The target is translation initiation factor 1A from Candidatus Marsarchaeota group 2, possibly a single domain of it.

Target sequence: MVEANTPSDKELRKPAEGELLGVIIQLVGYDRAKVRCSDYKVRVCRIPGRMKKKIWLRENDIVLVAPWDFQSDTRGDIVYKYEKDEVRKLKSLGIQLPE

Starting binder sequence: SEQEEAEALEEAIAAHFLEFNAWMLRRLGEDPEVRELRRQVEEGADGPEFDRLMFRIMAREFKRFLAAKAANQ

In silico complex, binder last:
Amino acid sequence: MVEANTPSDKELRKPAEGELLGVIIQLVGYDRAKVRCSDYKVRVCRIPGRMKKKIWLRENDIVLVAPWDFQSDTRGDIVYKYEKDEVRKLKSLGIQLPE
Amino acid sequence: SEQEEAEALEEAIAAHFLEFNAWMLRRLGEDPEVRELRRQVEEGADGPEFDRLMFRIMAREFKRFLAAKAANQ
């Protein structure tokens, strides 16, 4: 049963101003990953949060990145991870995903 | 305390993160409790009952990971 107010059914997270779509190309540690972003730049990004979210990350996950104000071409924060069904929804809307 | 034990486990996992991440991704294909834990995380589960499940499974898997690592020395 799908309810109108469940998170997975109600809203697809979109990039806010300054945020970029990205694809994880390499995990580099507990709190860092290399991400190829939609502006064609590769950034070493922080992975905030607790172990319960980090341990399941893998290469090719689609994420949102907020570049840092300093070193904005090469550093950023991962601010959201798209689940498999959300990636399919992004594709169905015609949004170009990073590769 | 339970909070102190959870923090110690997280620190230990962080020290081995790349190997343990690979371990857990493989364990998804082997263990139904690991699959169930991942599903609950994806659904946004939280609260004390979930925290106890999370700790139990992660501690069990980290112990198994360390034992397997030691056996290869």
């Amino acid at each position: 049963m799908v309810e109108a107010n469940t998170p997975s059914d109600k809203e697809l997270r979109k990039p806010a101003e300054g945020e970029l779509l990205g694809v994880i190309i390499q995990l580099v540690g507990y709190d860092r990953a290399k991400v190829r972003c939609s502006d064609y730049k590769v950034r070493v990004c922080r992975i905030p949060g607790r172990m319960k979210k980090k341990i399941w990350l893998r290469e090719n996950d689609i994420v949102l990145v907020a570049p840092w104000d300093f070193q904005s071409d090469t550093r950023g924060d991962i601010v959201y991870k798209y689940e498999k069904d959300e990636v399919r929804k992004l594709k169905s809307l015609g949004i170009q995903l990073p590769e | 305390s339970e909070q102190e034990e959870a923090e110690a486990l997280e620190e230990a996992i962080a020290a081995h993160f790349l190997e343990f991440n690979a371990w857990m991704l493989r364990r998804l294909g082997e263990d139904p409790e690991v699959r169930e834990l991942r599903r609950q995380v994806e659904e946004g589960a939280d609260g004390p009952e979930f925290d106890r499940l999370m700790f139990r499974i992660m501690a069990r898997e980290f112990k198994r990971f360390l034992a397997a690592k030691a056996a290869n020395q």

All structures and outcomes described here are computed predictions, and none comes from an experiment.

Round 1 applies L53R to the starting binder, the first parent. L53 sits in helix 3 and makes no consistent contact with the target. The modelled interaction gets stronger, and R53 is carried forward. The arginine has no lasting partner on the target either, but the binder's D46 gains a salt bridge to target K52, while binder F50 loses contact with K52 and binder M54 with target M51. Any benefit is probably indirect, perhaps a resettling of helix 3 around the lysine.

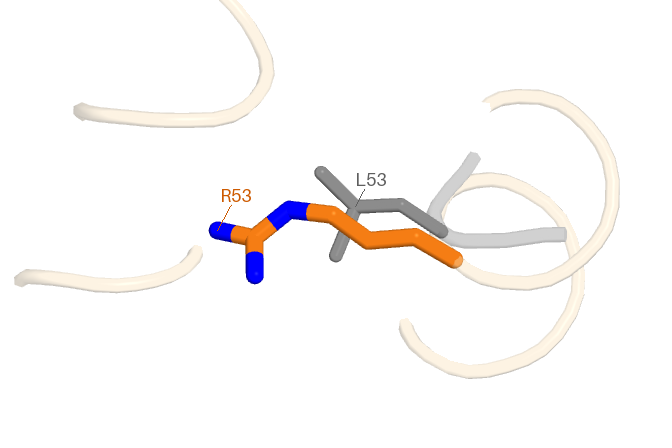
L53R, with the old side chain in gray and the new one in orange; target residues, blue in these close-ups, are too distant to be drawn here. Each close-up shows one of several predicted models, with close polar atoms joined by dashes; the text goes by what most predictions agree on, which may be fewer bonds.

Round 2 tries M58W, at a helix 3 methionine that lies against target M51 and I55. The variant ranks far worse than the parent, and no reliable bound arrangement emerges. A rigid indole may be too bulky for a space that a flexible methionine can follow.

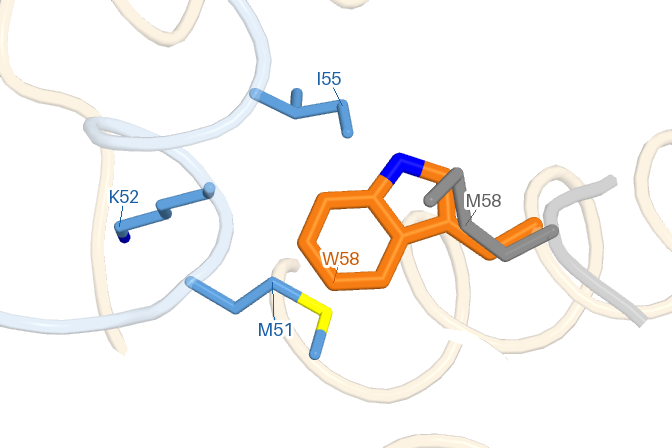
M58W with target M51, K52 and I55.

In round 3 the edit is D51E, also in helix 3, where the aspartate only grazes target R50. This is expected to help, and the variant becomes the parent. E51 forms salt bridges with target R50 and K52, although binder E10 no longer rests against target Y30. The extra methylene plausibly places the carboxylate more comfortably between these basic side chains.

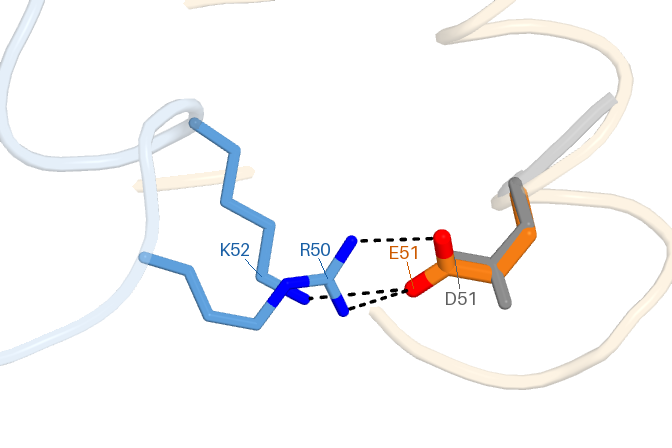
D51E with target R50 and K52.

Round 4 moves to helix 2 with V34L. The valine is among the binder residues surrounding target W56. The modelled interaction weakens, so V34 stays. Despite being larger, leucine makes only marginal contact with the tryptophan, which suggests that the compact, branched shape of valine matters more here than added hydrophobic volume.

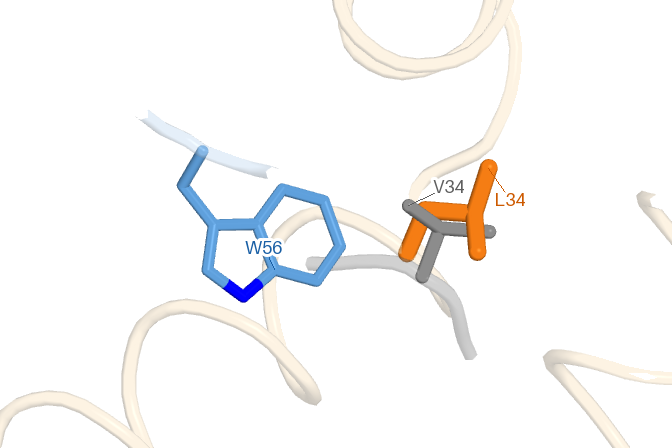
V34L with target W56.

Round 5 tests R38Q, one turn further along helix 2, where the arginine also lies against target W56. The design ranks much worse. Q38 still touches the tryptophan, and binder V41 trades its contact with target K53 for one with W56. Arginine can lay a long chain and a positive charge over an aromatic ring, and the shorter, neutral glutamine may be a poor substitute for that cation–π pairing.

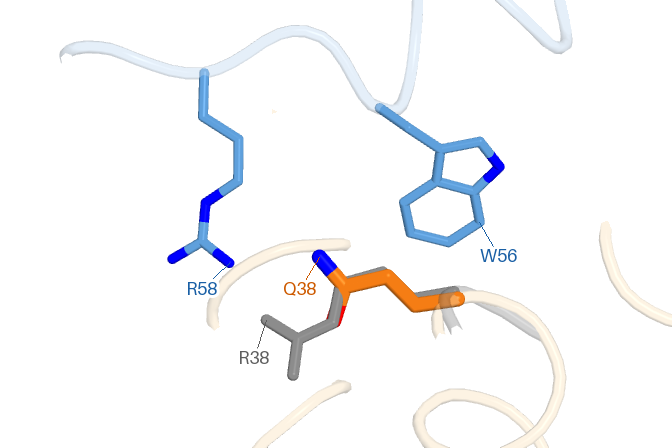
R38Q with target W56 and R58, the old binder laid onto the new pose.

Round 6 brings M54V, at a helix 3 residue that rests against target K52. The modelled interaction strengthens, and V54 joins R53 and E51 in the parent. Valine touches the same lysine, so the contacts do not explain the gain. Possibly a smaller, less mobile side chain leaves K52 better placed to pair with binder E51.

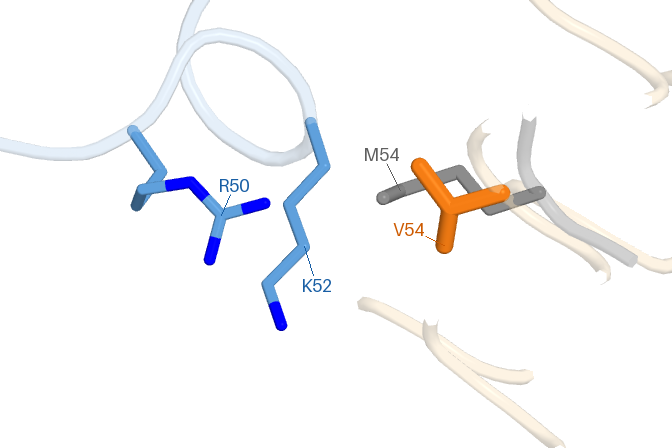
M54V with target R50 and K52.

The edit in round 7 is E42Y. This helix 2 glutamate touches target E83, putting two negative charges close together. The change is expected to hurt and is dropped. Y42 contacts target A4, W56, K81 and E83 and hydrogen-bonds to the backbone of target K53, but binder R38 now sits near the similarly charged target K81. That repulsion may offset the gains: removing one charge conflict and adding contacts need not improve a design.

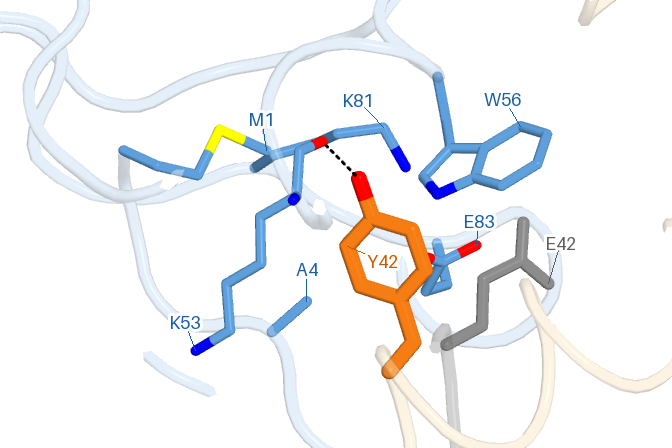
E42Y with target M1, A4, K53, W56, K81 and E83.

Round 8 makes M24L in helix 1, where the methionine touches target I55 and W56. The result ranks worse than the parent. Leucine reaches the same residues, but its neighbours rearrange. Binder M58 moves from I55 to W56, binder L25 loses W56, and target K52 loses binder V41 while gaining a salt bridge to binder D46. A branched side chain seems to disturb packing that the slender methionine allows.

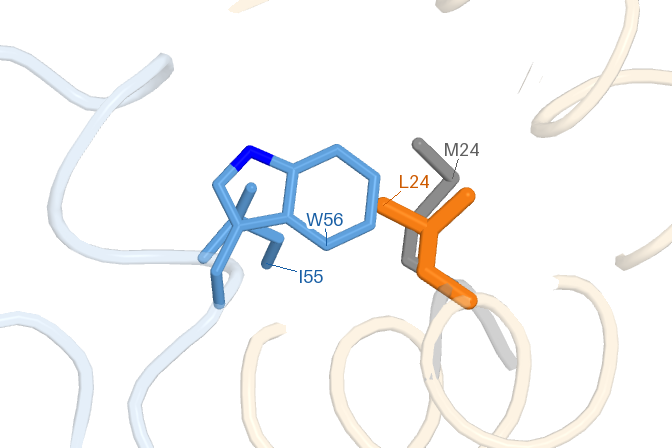
M24L with target I55 and W56.

Round 9 reverses a charge in helix 1 with E10K. The glutamate forms a salt bridge with target R50 and lies against target M51. Predicted binding is far weaker, and the complex cannot be placed with confidence. The likely cause is that an attraction to R50 becomes a repulsion.

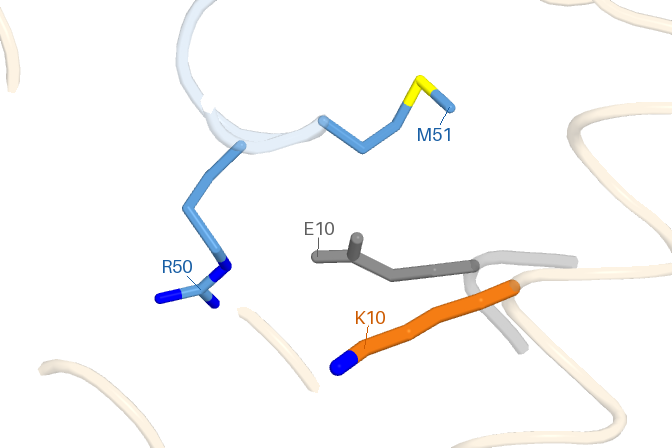
E10K with target R50 and M51, the variant laid onto the earlier design's pose.

Round 10 examines F20Y, at a helix 1 ring that leans on target I55. It ranks far below the parent. Tyrosine keeps the contact with I55, so the contacts offer no clear explanation. The added hydroxyl may be crowded, or buried without a hydrogen-bond partner.

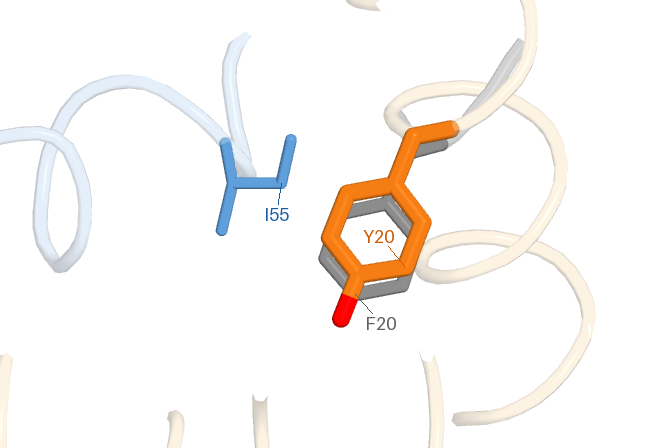
F20Y with target I55.

Round 11 introduces E51Q at the binder glutamate that bridges to target R50 and K52. The modelled interaction gets much weaker. Q51 merely brushes K52, and the salt bridges are gone. Binder E10 picks up contact and a hydrogen bond with target Y30, plus a hydrogen bond to the backbone of target M51, without making up the loss. Since glutamine is about the size of glutamate, the charge appears to be important.

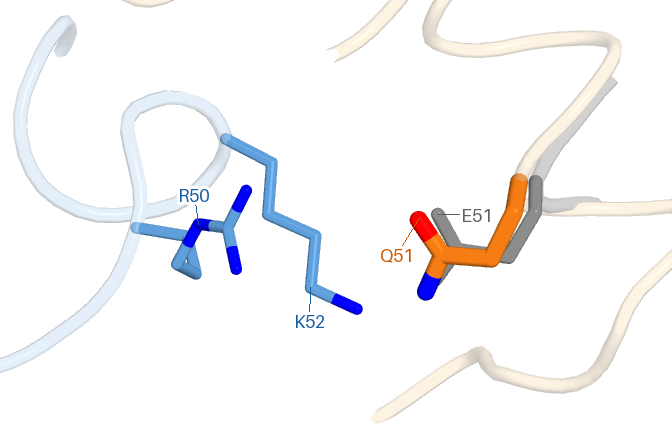
E51Q with target R50 and K52.

In round 12, N21Q lengthens a helix 1 asparagine that hydrogen-bonds to the backbone of target I55 and L57. The edit is expected to hurt badly. Q21 keeps those bonds and also presses against I55, while binder L18 gains target G29 and binder L25 loses target W56. Backbone partners have little freedom to move, so the longer amide may satisfy them only by straining or nudging the helix.

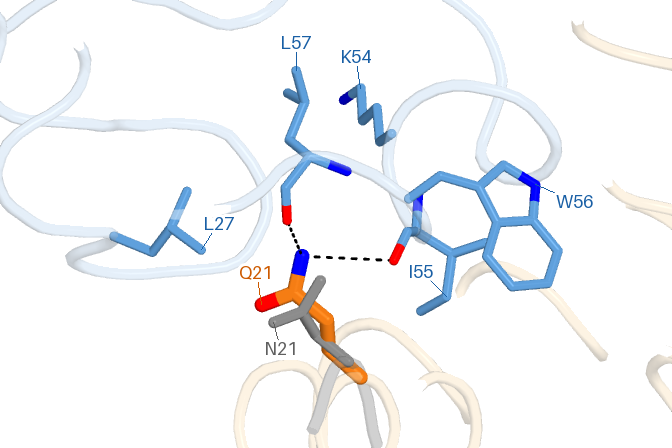
N21Q with target L27, K54, I55, W56 and L57.

Round 13 returns to the binder methionine lying against target I55 and W56, with M24Y. This variant ranks far worse, and its position on the target is uncertain. Taken with the leucine result, it suggests a tight site that suits an unbranched, flexible chain better than a branch or a ring.

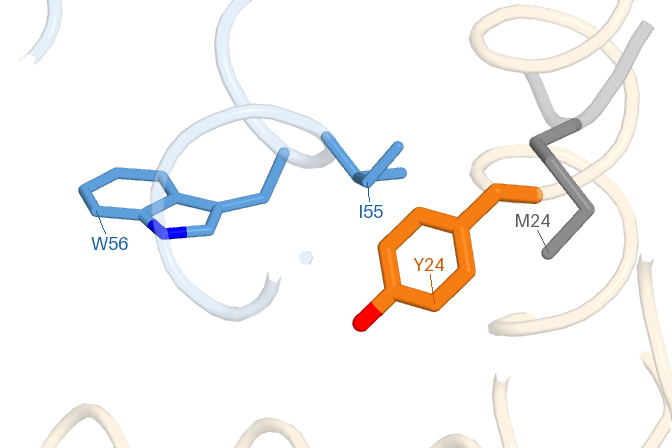
M24Y with target I55 and W56.

Round 14 tries L18F in helix 1, where the leucine meets L27 and V28 on a target strand. The modelled interaction is weaker. F18 retains these contacts and extends to target G29. Elsewhere, binder E10 gains a hydrogen bond to the backbone of target M51, and binder M58 shifts from target I55 to M51. The larger ring may tilt the binder enough to spoil its fit around I55.

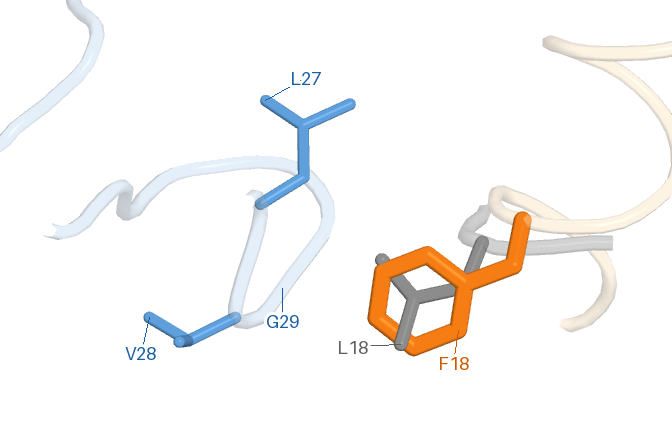
L18F with target L27, V28 and G29.

Round 15 puts V41E into helix 2, at a valine that lies against target K52 and K53. The design ranks much worse. The binder shifts on the target, and E41 finds no stable partner. Binder E10 also loses its salt bridge to target R50, and binder V34 loses target W56. An acid might look suited to neighbouring lysines, but the valine probably fits against their hydrocarbon stems, where a charge is unwelcome.

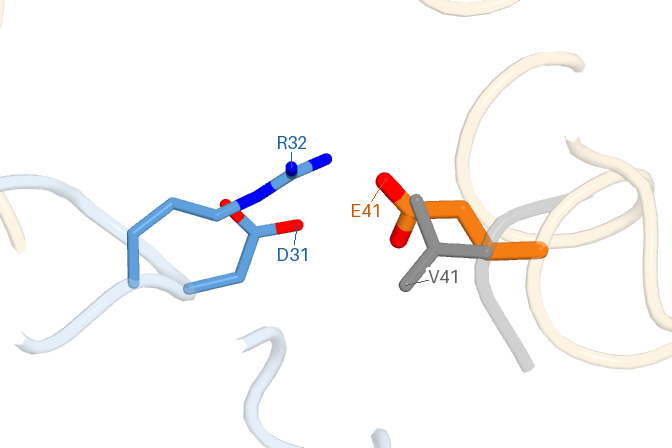
V41E with target D31 and R32, the old binder laid onto the new pose.

Round 16 is E51D, which puts the starting aspartate in place of the glutamate paired with target R50 and K52, now with V54 in the binder. Predicted binding weakens sharply. D51 does form salt bridges with both residues this time, but binder E10 loses its own bridge to R50 and instead touches and hydrogen-bonds to target Y30. Binder F17 loses target M51, and binder R38 approaches the positive target K81. The shorter acid may reach its partners only at the expense of the surrounding interface, in keeping with the preference for glutamate in round 3.

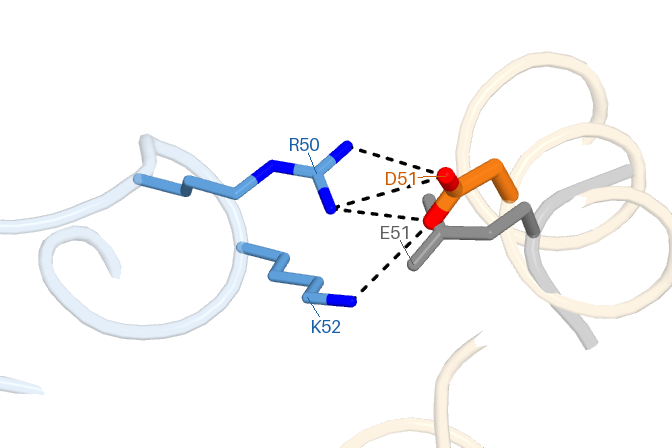
E51D with target R50 and K52.

Round 17 tests F17M. This helix 1 phenylalanine spans target G29, Y30, M51, K54 and I55. The variant ranks far worse than the parent. Methionine keeps these contacts except for G29, yet its thin, mobile chain probably fills the space less completely than a broad, rigid ring.

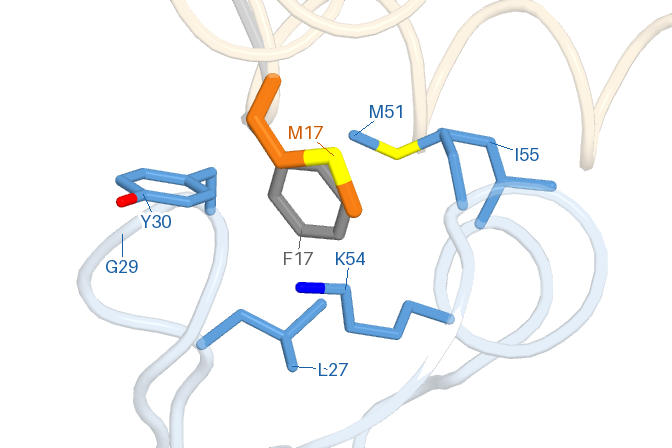
F17M with target L27, G29, Y30, M51, K54 and I55.

Round 18 makes E51Y, again at the binder's salt-bridge partner for target R50 and K52. It is expected to hurt a great deal. Y51 lies against K52 but forms no salt bridge, and binder F17 loses target M51. Alongside the glutamine and aspartate results, this suggests that the position needs both the charge and the length of glutamate.

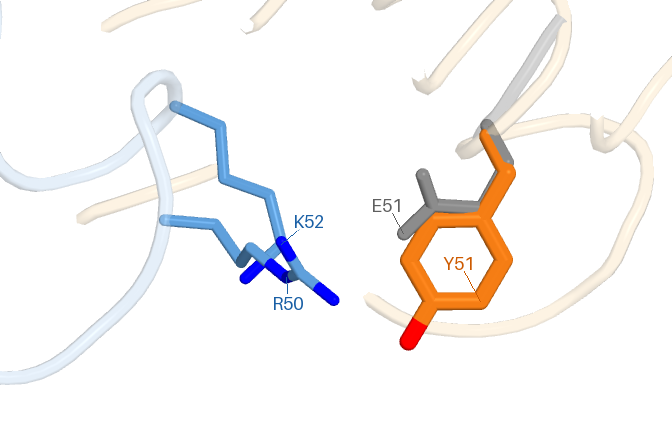
E51Y with target R50 and K52.

Round 19 applies E10R to the binder glutamate that pairs with target R50 and touches target M51. The modelled interaction is far weaker, with no dependable placement of the binder. Arginine fares as lysine does, which points to the positive charge facing R50 as the likely problem.

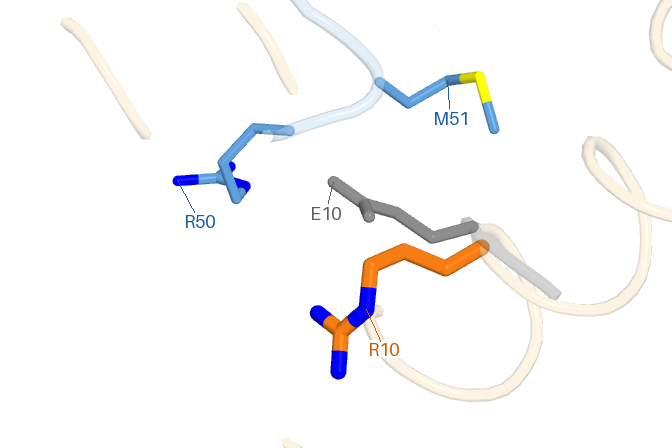
E10R with target R50 and M51, the variant laid onto the earlier design's pose.

The best design overall is the parent from round 6, carrying D51E/L53R/M54V, all in helix 3. It ranks far better than the starting binder, and its interface is predicted with confidence.

Final binder sequence: SEQEEAEALEEAIAAHFLEFNAWMLRRLGEDPEVRELRRQVEEGADGPEFERRVFRIMAREFKRFLAAKAANQ

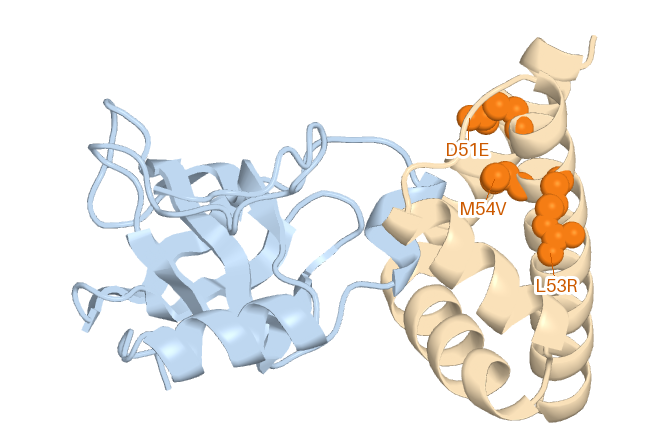
The whole final complex, with the target in pale blue, the binder in pale orange and the side chains that differ from the start as orange spheres.

The predictions favor a binder that grips the target's stretch from R50 to R58 with acids at its basic end and close-fitting, mostly nonpolar side chains around M51, I55 and W56. Target R50 and K52 are best met by glutamates at binder positions 10 and 51. Nearby on the binder, valine is preferred to methionine at 54, a small nonpolar residue suits 41, and arginine at 53 appears to help indirectly.

In the binder's helix 1, the models favor phenylalanine at 17 and 20, leucine at 18 against the target strand, and asparagine at 21 for the backbone of target I55 and L57. Flexible methionines at binder 24 and 58 suit target I55, while binder V34 and R38 suit target W56, which is also flanked by the untested binder residues L25, L28 and L37.

The changes to avoid, according to the predictions, are a positive charge at binder position 10, a neutral or shorter side chain at 51, an acid at 41, glutamine at 38, and larger rings or extra bulk at 18, 20, 24, 34, 42 and 58. Even near-equivalent swaps at 17, 21 and 24 are disfavored while keeping most of their contacts, so exact shape seems to matter more to this target than added contact.